# Nanobody design against a Cellulophaga PepSY-like protein

The target is a putative beta-lactamase-inhibitor-like, PepSY-like domain-containing protein from Cellulophaga, possibly a single domain of it. The binding site lies mostly on beta strands and mixes charged, polar and hydrophobic side chains.

Target sequence: MLYAAIESKQDLPGKKILESFEIKFPEALYATWTLKNNTIWEASFLWEKKEHTALFSSGGQWIETHSYLPLGTVPMVVQKKFNKDYPRNQVKHIFILRKPEGVFYEFLIRLGNKQYKVRYNSNGEMKEQLFV

Starting nanobody (VHH): EVQLQESGGGLVQAGGSLRLSCAASGRTLGILSMGWFRQAPGKEREFVAEITWRDGNTYYADSVKGRFTISRDNAKNTVYLQMNSLKPEDTAVYYCAAEAGMITFEFYWGQGTQVTVSS

This is the structural model for those sequences.
């Protein structure tokens, strides 16, 4: 399922960022760019047949990448801890978050009328819980 | 940037059925899910039903489970809410909602459509 960008007038990041992007994500398709805050560029794109979102600093450094994970593909230690923390949940989406310091797994869940995003590191330690 | 247009509301007798539609337009880039919330006079807006864009998974409030069905037409960027066995308690303004983004989640709302279920 292709996440198609609507053709629009938008700013593009500078050459350093575009070069870093092409090195990091060779053959990425349909990239669209948004300036977040005054200093962070966000790319939304298709890479290796999956939708990704990546952040770059104004200086061209890759900051992080989010992509979808199929349900049931997280490491067992993470899945077990999540199931213990949220035993009767309705998981809507799972994302893998890649940063220079490591890999994280994010669960988007519905609990009644509320929705939460919870983040675990690869050892199964919860790092964040946000009502969203 | 995302516009949501509901249709299908109206007056119906208890036990009857209605089908709501919600078409998404504009920058539909990155929609994760679409769904329905409702608000009765003097009450907070409450979740009704939701369908995920990628996997087609559905979620329902307990109060509507078994009576309401949410579905999606990918080609039309449209979601539907089939409401069966309607009760006076279902009377509310029904709002279509869309959730977008992977990093910062954004929510978009329609204008609402009135559903009135008479005794």
């Amino acid at each position: 399922m292709l996440y198609a960008a609507i053709e629009s007038k938008q700013d593009l990041p500078g050459k350093k960022i575009l070069e870093s992007f092409e090195i990091k994500f060779p053959e990425a398709l349909y990239a669209t760019w948004t300036l977040k805050n005054n200093t962070i560029w966000e790319a939304s794109f298709l890479w290796e047949k999956k939708e990704h979102t990546a952040l770059f600093s104004s200086g061209g450094q890759w900051i992080e990448t989010h992509s979808y994970l199929p349900l049931g593909t997280v490491p067992m230690v993470v899945q077990k801890k999540f199931n213990k923390d949220y035993p009767r949940n309705q998981v809507k989406h799972i994302f893998i978050l890649r940063k220079p310091e490591g890999v994280f797994y994010e669960f988007l869940i519905r609990l009644g009328n509320k929705q939460y995003k919870v983040r675990y590191n690869s050892n199964g330690e919860m790092k964040e819980q946000l009502f969203v | 940037e995302v516009q949501l247009q509901e249709s299908g509301g109206g007056l119906v007798q208890a036990g009857g059925s209605l089908r709501l539609s919600c078409a998404a337009s504009g920058r539909t880039l990155g929609i994760l899910s679409m769904g329905w919330f409702r608000q009765a006079p003097g009450k907070e807006r409450e979740f009704v039903a939701e369908i995920t864009w990628r996997d087609g998974n559905t979620y329902y409030a307990d109060s509507v489970k078994g009576r309401f069905t949410i579905s999606r037409d990918n080609a039309k960027n449209t979601v539907y809410l089939q409401m069966n066995s309607l009760k006076p308690e279902d009377t509310a303004v029904y709002y279509c909602a869309a959730e977008a983004g992977m990093i910062t989640f954004e929510f978009y709302w329609g204008q609402g459509t009135q559903v009135t279920v008479s005794s």

All structures and outcomes here are unverified model predictions, not measurements. Numbering is sequential along each chain, with no antibody scheme. Each trial mutates the reference, the best design so far. Mutated residues belong to the binder, and the partners they contact belong to the target.

## Trial 1: leucine 29 to phenylalanine, glycine 30 to serine, tryptophan 53 to valine

Leu29 and Gly30 in CDR1 and Trp53 in CDR2 make no steady target contact. Predicted affinity is roughly retained, and the reference stays. Phe29 reaches target Phe45 and Glu51, Ser30 grazes Ser44, and Val53 stays clear. Binder Leu32 loses target Phe95, which may offset these gains.

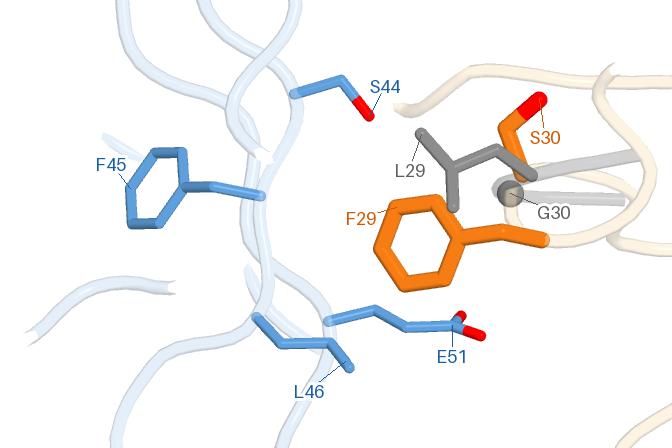
Positions 29 and 30 near target Ser44, Phe45 and Glu51, with old side chains gray, new ones orange and target residues blue. Here and below, any dashes link polar atoms that lie close in one sampled model; the discussion ignores those that don't recur across predictions.

## Trial 2: serine 33 to aspartate, isoleucine 103 to threonine

Ser33 in CDR1 brushes target Lys92, while Ile103 in CDR3 packs against Thr53, Leu55 and His66. Benchmarked against the reference, the variant ranks higher for predicted binding and replaces it. Asp33 forms a salt bridge with Lys92 and a hydrogen bond to His93. Thr103 still meets Leu55 and His66, and adds a hydrogen bond to the histidine. Either new polar pairing could explain the gain.

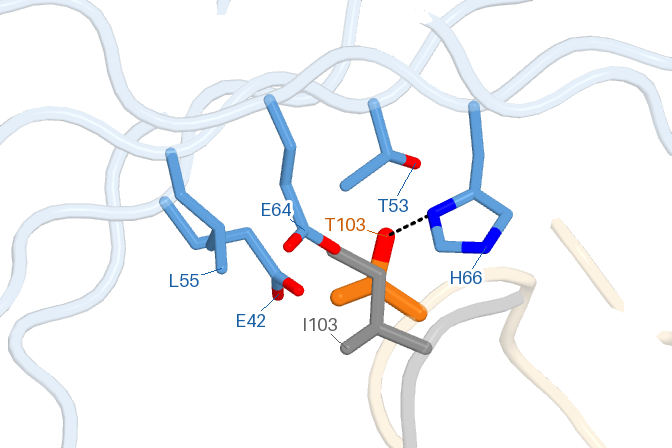
Isoleucine 103 to threonine, beside target Thr53, Leu55 and His66.

## Trial 3: leucine 29 to isoleucine, tyrosine 59 to glutamate

In the current reference, Leu29 rests on target Leu2 and Tyr3. Tyr59 in CDR2 lies against Lys92 and hydrogen-bonds to the Val91 backbone. Following these mutations, the target is predicted to be bound far worse. Ile29 shifts to Ser44 and Phe45, Glu59 only skims Gln90, and the binder's framework Phe47 loses target Arg110 and Asn113. Removing the ring may loosen this flank, and the added acid does not pair with Lys92.

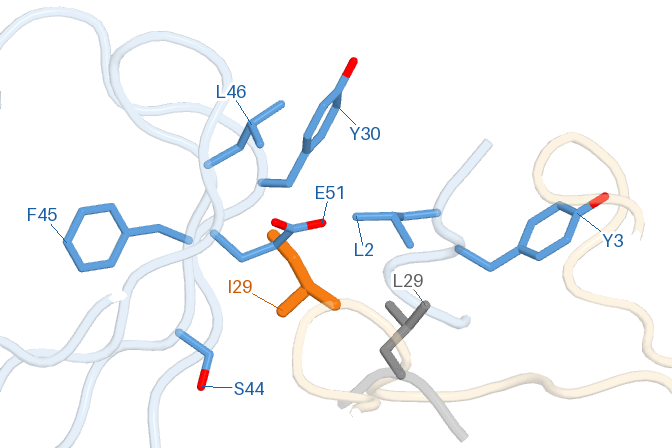
Leucine 29 to isoleucine, with target Leu2, Tyr3, Ser44 and Phe45.

## Trial 4: arginine 27 to threonine, glutamate 50 to glutamine

Arg27 in CDR1 pairs with target Glu7 and hydrogen-bonds to Thr34. Glu50 in CDR2 forms salt bridges with both Lys92 and Arg110. Predicted affinity falls sharply, and the model cannot place the binder reliably. Both mutations remove paired charges, a plausible cause, though their shares cannot be separated.

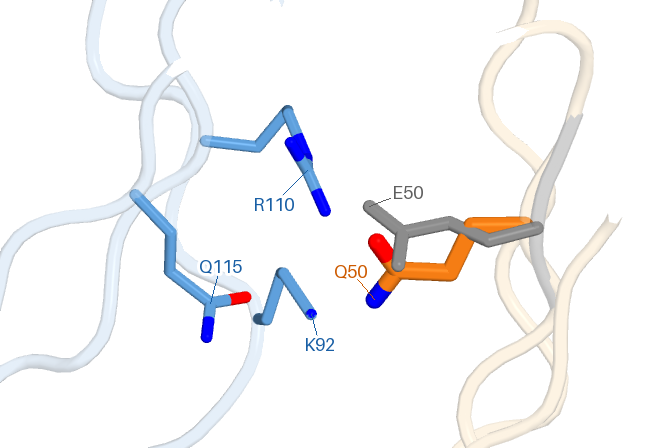
Glutamate 50 to glutamine, overlaid on the earlier pose near target Lys92 and Arg110.

## Trial 5: asparagine 57 to glycine, threonine 104 to glycine

Asn57 in CDR2 has no steady partner, and Thr104 in CDR3 lightly touches target Lys36 and Glu42. The variant ranks below the reference for predicted binding. Neither glycine holds a contact, and binder Leu32 loses target Tyr68, His93 and Phe95. Extra loop flexibility may outweigh the hydrogen bonds gained elsewhere in CDR3.

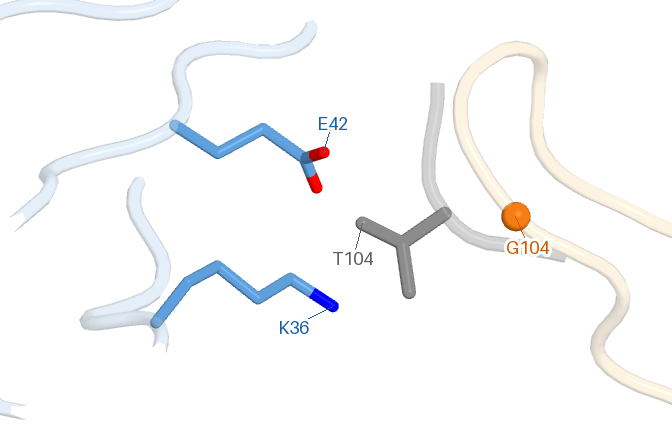
Threonine 104 to glycine, beside target Lys36 and Glu42.

## Trial 6: threonine 103 to leucine, glutamate 106 to isoleucine

Thr103 hydrogen-bonds to target His66, and binder Glu106 in CDR3 forms a salt bridge with Lys36. With these mutations, the target is expected to be bound worse. Leu103 packs more broadly, adding Glu42 and Thr53, but cannot make the side-chain hydrogen bond. Ile106 has no steady partner. The extra packing apparently does not repay the lost polar pairings.

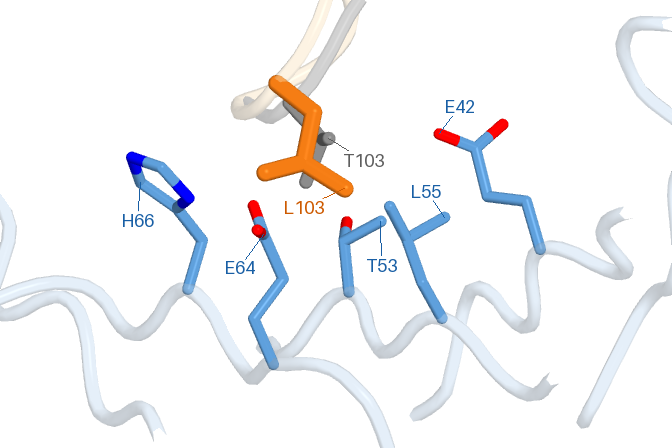
Threonine 103 to leucine, among target Glu42, Thr53, Leu55 and His66.

## Trial 7: glutamate 50 to isoleucine, threonine 103 to aspartate

Glu50 bridges target Lys92 and Arg110, while Thr103 sits on Leu55 and His66. Computed affinity drops steeply, with no dependable pose. Isoleucine cannot pair with the basic residues, and aspartate would bring negative charge near target Glu64. Either could be responsible.

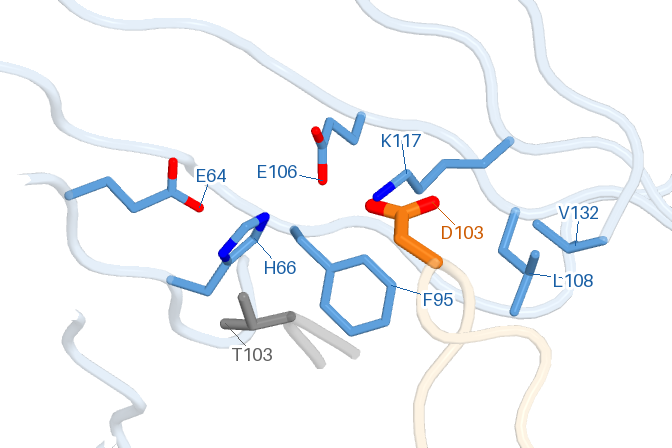
Threonine 103 to aspartate, overlaid on the earlier pose with target Glu64, His66 and Lys117.

## Trial 8: aspartate 55 to glutamine, glutamate 99 to aspartate, phenylalanine 107 to arginine

Binder Asp55 in CDR2 has no steady contact. In CDR3, Glu99 pairs with target Lys92 and hydrogen-bonds to Gln115, and Phe107 packs against Val132. The variant ranks higher for predicted binding and becomes the reference.

The shorter Asp99 keeps both interactions, and Gln55 grazes Lys92 and His93. Binder Leu32 and Met102 gain backbone hydrogen bonds to target His93 and Lys117. However, Arg107 sits near the like-charged Arg110 and binder Phe105 loses much of its packing, so the contacts do not clearly explain the gain.

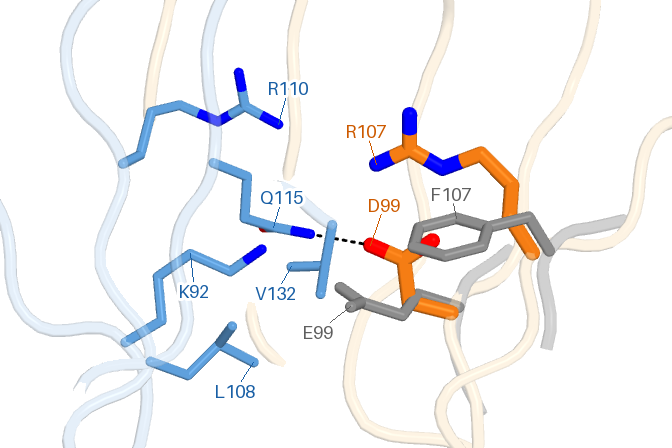
Glutamate 99 to aspartate and phenylalanine 107 to arginine, near target Lys92, Arg110 and Gln115.

## Trial 9: aspartate 33 to serine, arginine 107 to glutamate

Asp33 engages target Lys92 and His93, and Arg107 lies close to Arg110. After these mutations, binding is predicted to be weaker. Ser33 offers only a hydrogen bond to Lys92, and Glu107 brushes Gln115 without pairing with Arg110. The lost salt bridge probably costs more than removing the like charge returns.

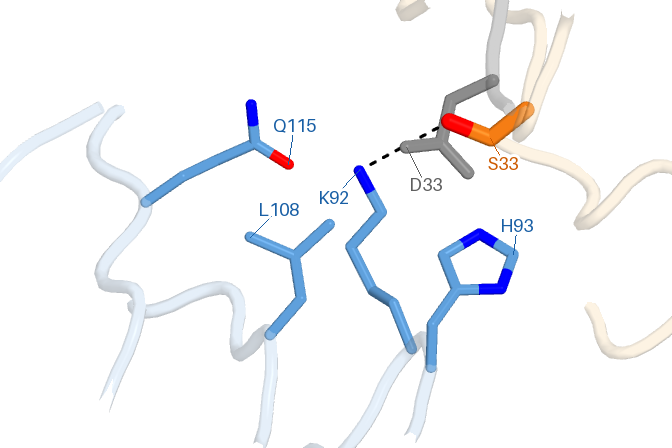
Aspartate 33 to serine, beside target Lys92 and His93.

## Trial 10: tyrosine 59 to tryptophan, threonine 104 to tryptophan, arginine 107 to threonine

Tyr59 contacts target Gln90, Val91 and Lys92, Thr104 meets Lys36 and Glu42, and Arg107 neighbors Arg110. Modelled affinity is about unchanged, so the reference stays. Trp59 keeps the packing and hydrogen-bonds to Gln90, Trp104 spreads over Lys36, Glu42 and Leu55, and Thr107 grazes Gln115. Large rings seem tolerated at 59 and 104, with no net benefit in this combination.

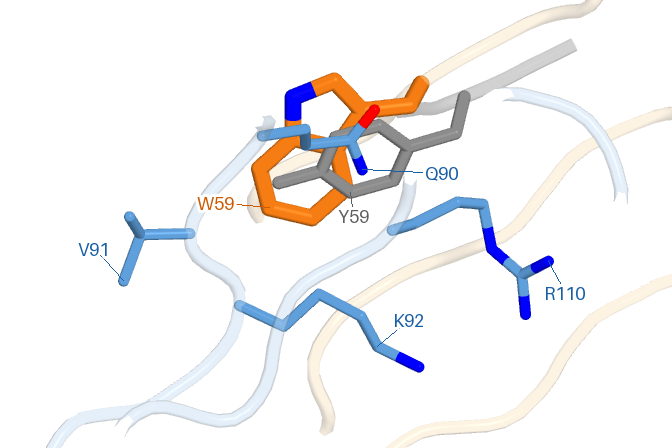
Tyrosine 59 to tryptophan, beside target Gln90, Val91 and Lys92.

## Trial 11: leucine 32 to tryptophan, methionine 102 to asparagine

Leu32 in CDR1 packs against target Tyr68, His93 and Phe95. Met102 in CDR3 nestles among Glu51, His52, His66, Ser67, Tyr68 and Phe95. Against the reference, the variant ranks far lower for predicted binding. Trp32 trades Tyr68 for Leu108, while Asn102 manages only Thr53 and a backbone hydrogen bond to His66. A short polar side chain probably fills this aromatic-rich patch poorly, though the bulky tryptophan may also contribute.

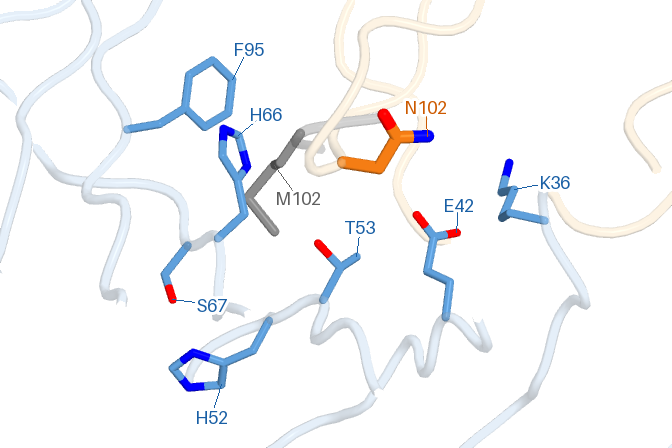
Methionine 102 to asparagine, among target Thr53, His66 and Phe95.

## Trial 12: aspartate 33 to glycine, threonine 103 to aspartate

Asp33 holds target Lys92 and His93, and Thr103 contacts Thr53, Leu55 and His66. The target is expected to be bound far worse, and no trustworthy pose emerges. Glycine cannot make the salt bridge, and Asp103 may again clash with nearby target acids.

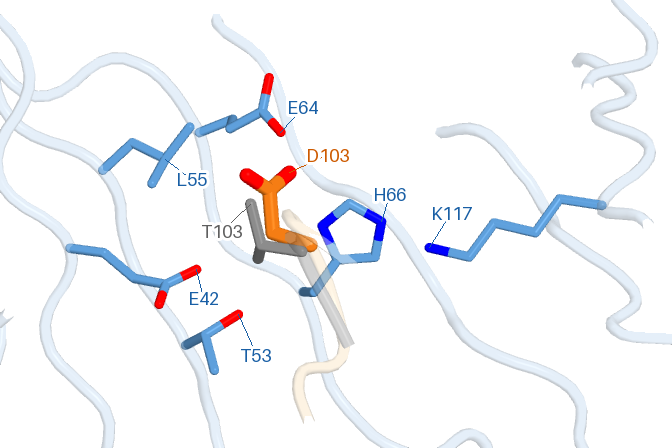
Threonine 103 to aspartate, with target Glu42, Glu64 and His66.

## Trial 13: glutamate 106 to glutamine, arginine 107 to leucine

Binder Glu106 pairs with target Lys36, and Arg107 sits near Arg110. Predicted affinity is diminished. Neither new side chain finds a steady partner. As in trial 6, losing the Lys36 salt bridge is a plausible cause.

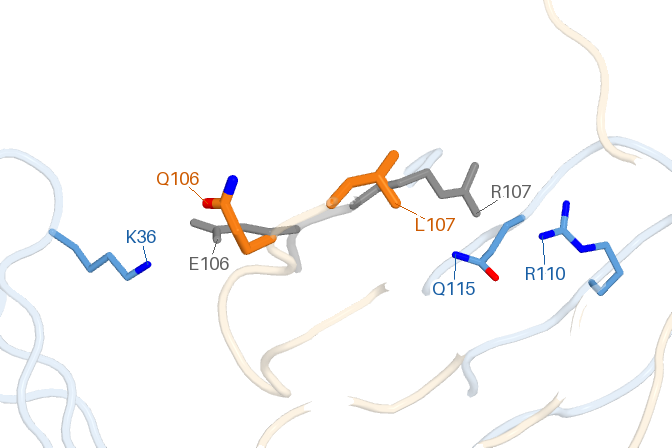
Glutamate 106 to glutamine and arginine 107 to leucine, with target Lys36 and Arg110.

## Trial 14: aspartate 33 to isoleucine, aspartate 99 to asparagine, methionine 102 to leucine

Both aspartates form salt bridges with target Lys92, and Met102 covers the patch around His66, Tyr68 and Phe95. The variant ranks far lower for predicted binding, and its placement is uncertain. Removing two of the lysine's three acidic partners is a likely cause, so leucine cannot be judged separately.

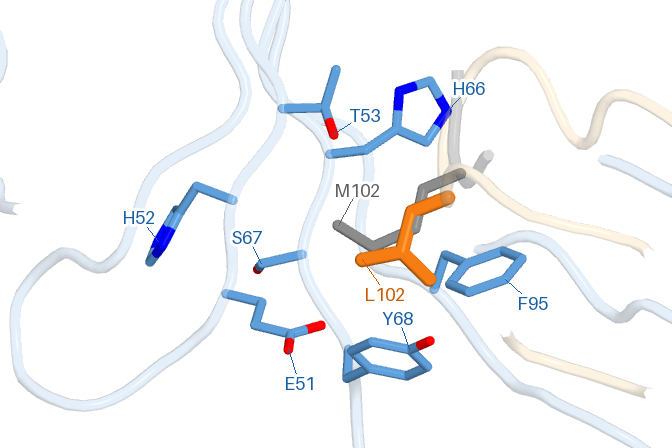
Methionine 102 to leucine, overlaid on the earlier pose near target His66, Tyr68 and Phe95.

## Trial 15: aspartate 33 to serine, glutamine 55 to asparagine, threonine 103 to valine

Asp33 pairs with target Lys92, Gln55 skims Lys92 and His93, and Thr103 hydrogen-bonds to His66. Following these mutations, weaker binding is predicted. Ser33 again makes only a hydrogen bond, and Asn55 loses touch. Val103 keeps threonine's packing but lacks its hydroxyl. The result is consistent with reversing both polar gains of trial 2.

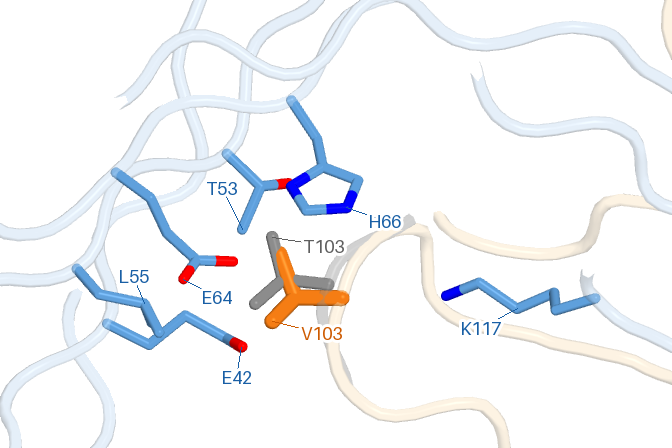
Threonine 103 to valine, beside target Thr53, Leu55 and His66.

## Trial 16: tryptophan 53 to leucine, phenylalanine 105 to leucine

Trp53 has no steady contact, and Phe105 in CDR3 packs only against target Val132. Predicted affinity improves, and the variant becomes the reference. Leu53 also stays off the target, while Leu105 reaches both Leu108 and Val132. The smaller side chain may fit this hydrophobic patch better, although an indirect effect from position 53 remains possible.

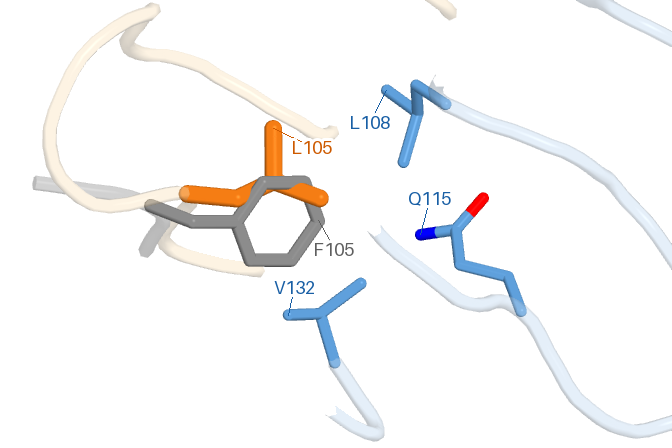
Phenylalanine 105 to leucine, beside target Leu108 and Val132.

## The resulting design

The trial 16 design is the best overall, carrying the mutations of trials 2, 8 and 16. It has a confidently modelled interface and ranks far above the start for predicted binding.

Final sequence: EVQLQESGGGLVQAGGSLRLSCAASGRTLGILDMGWFRQAPGKEREFVAEITLRQGNTYYADSVKGRFTISRDNAKNTVYLQMNSLKPEDTAVYYCAADAGMTTLERYWGQGTQVTVSS

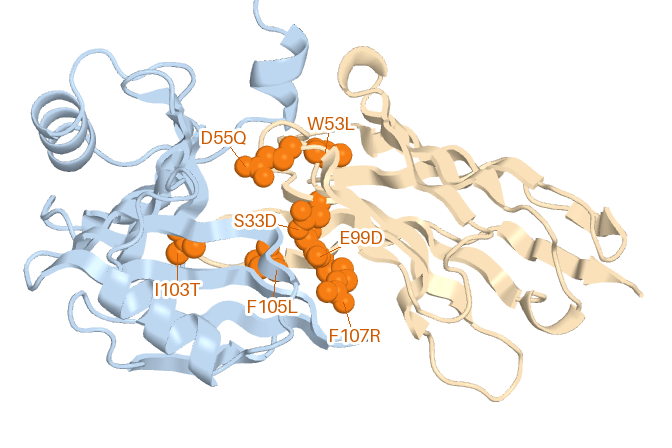
The final complex, with the target pale blue, the binder pale orange and side chains changed from the start as orange spheres.

## What this target wants from a binder

The predictions favor a cluster of acids around target Lys92: Asp33, Glu50 and Asp99. These also engage target His93, Arg110 and Gln115, respectively. Beside them, an aromatic residue at binder position 59 lies against Gln90 and Lys92, and framework Phe47 meets Arg110 and Asn113.

In CDR3, the predictions favor a long, flexible methionine at 102 against target Tyr68 and Phe95, a threonine at 103 hydrogen-bonding to His66, and a leucine at 105 against Leu108 and Val132. Glutamate at binder position 106 appears worth keeping, although its Lys36 salt bridge is absent from the final model.

Designs fare worse in the model when they neutralize the acid cluster, put acids at 59 or 103, combine a bulky residue at 32 with a short polar one at 102, or place glycines at 57 and 104. Every trial changes several residues, so each single-position preference remains an inference.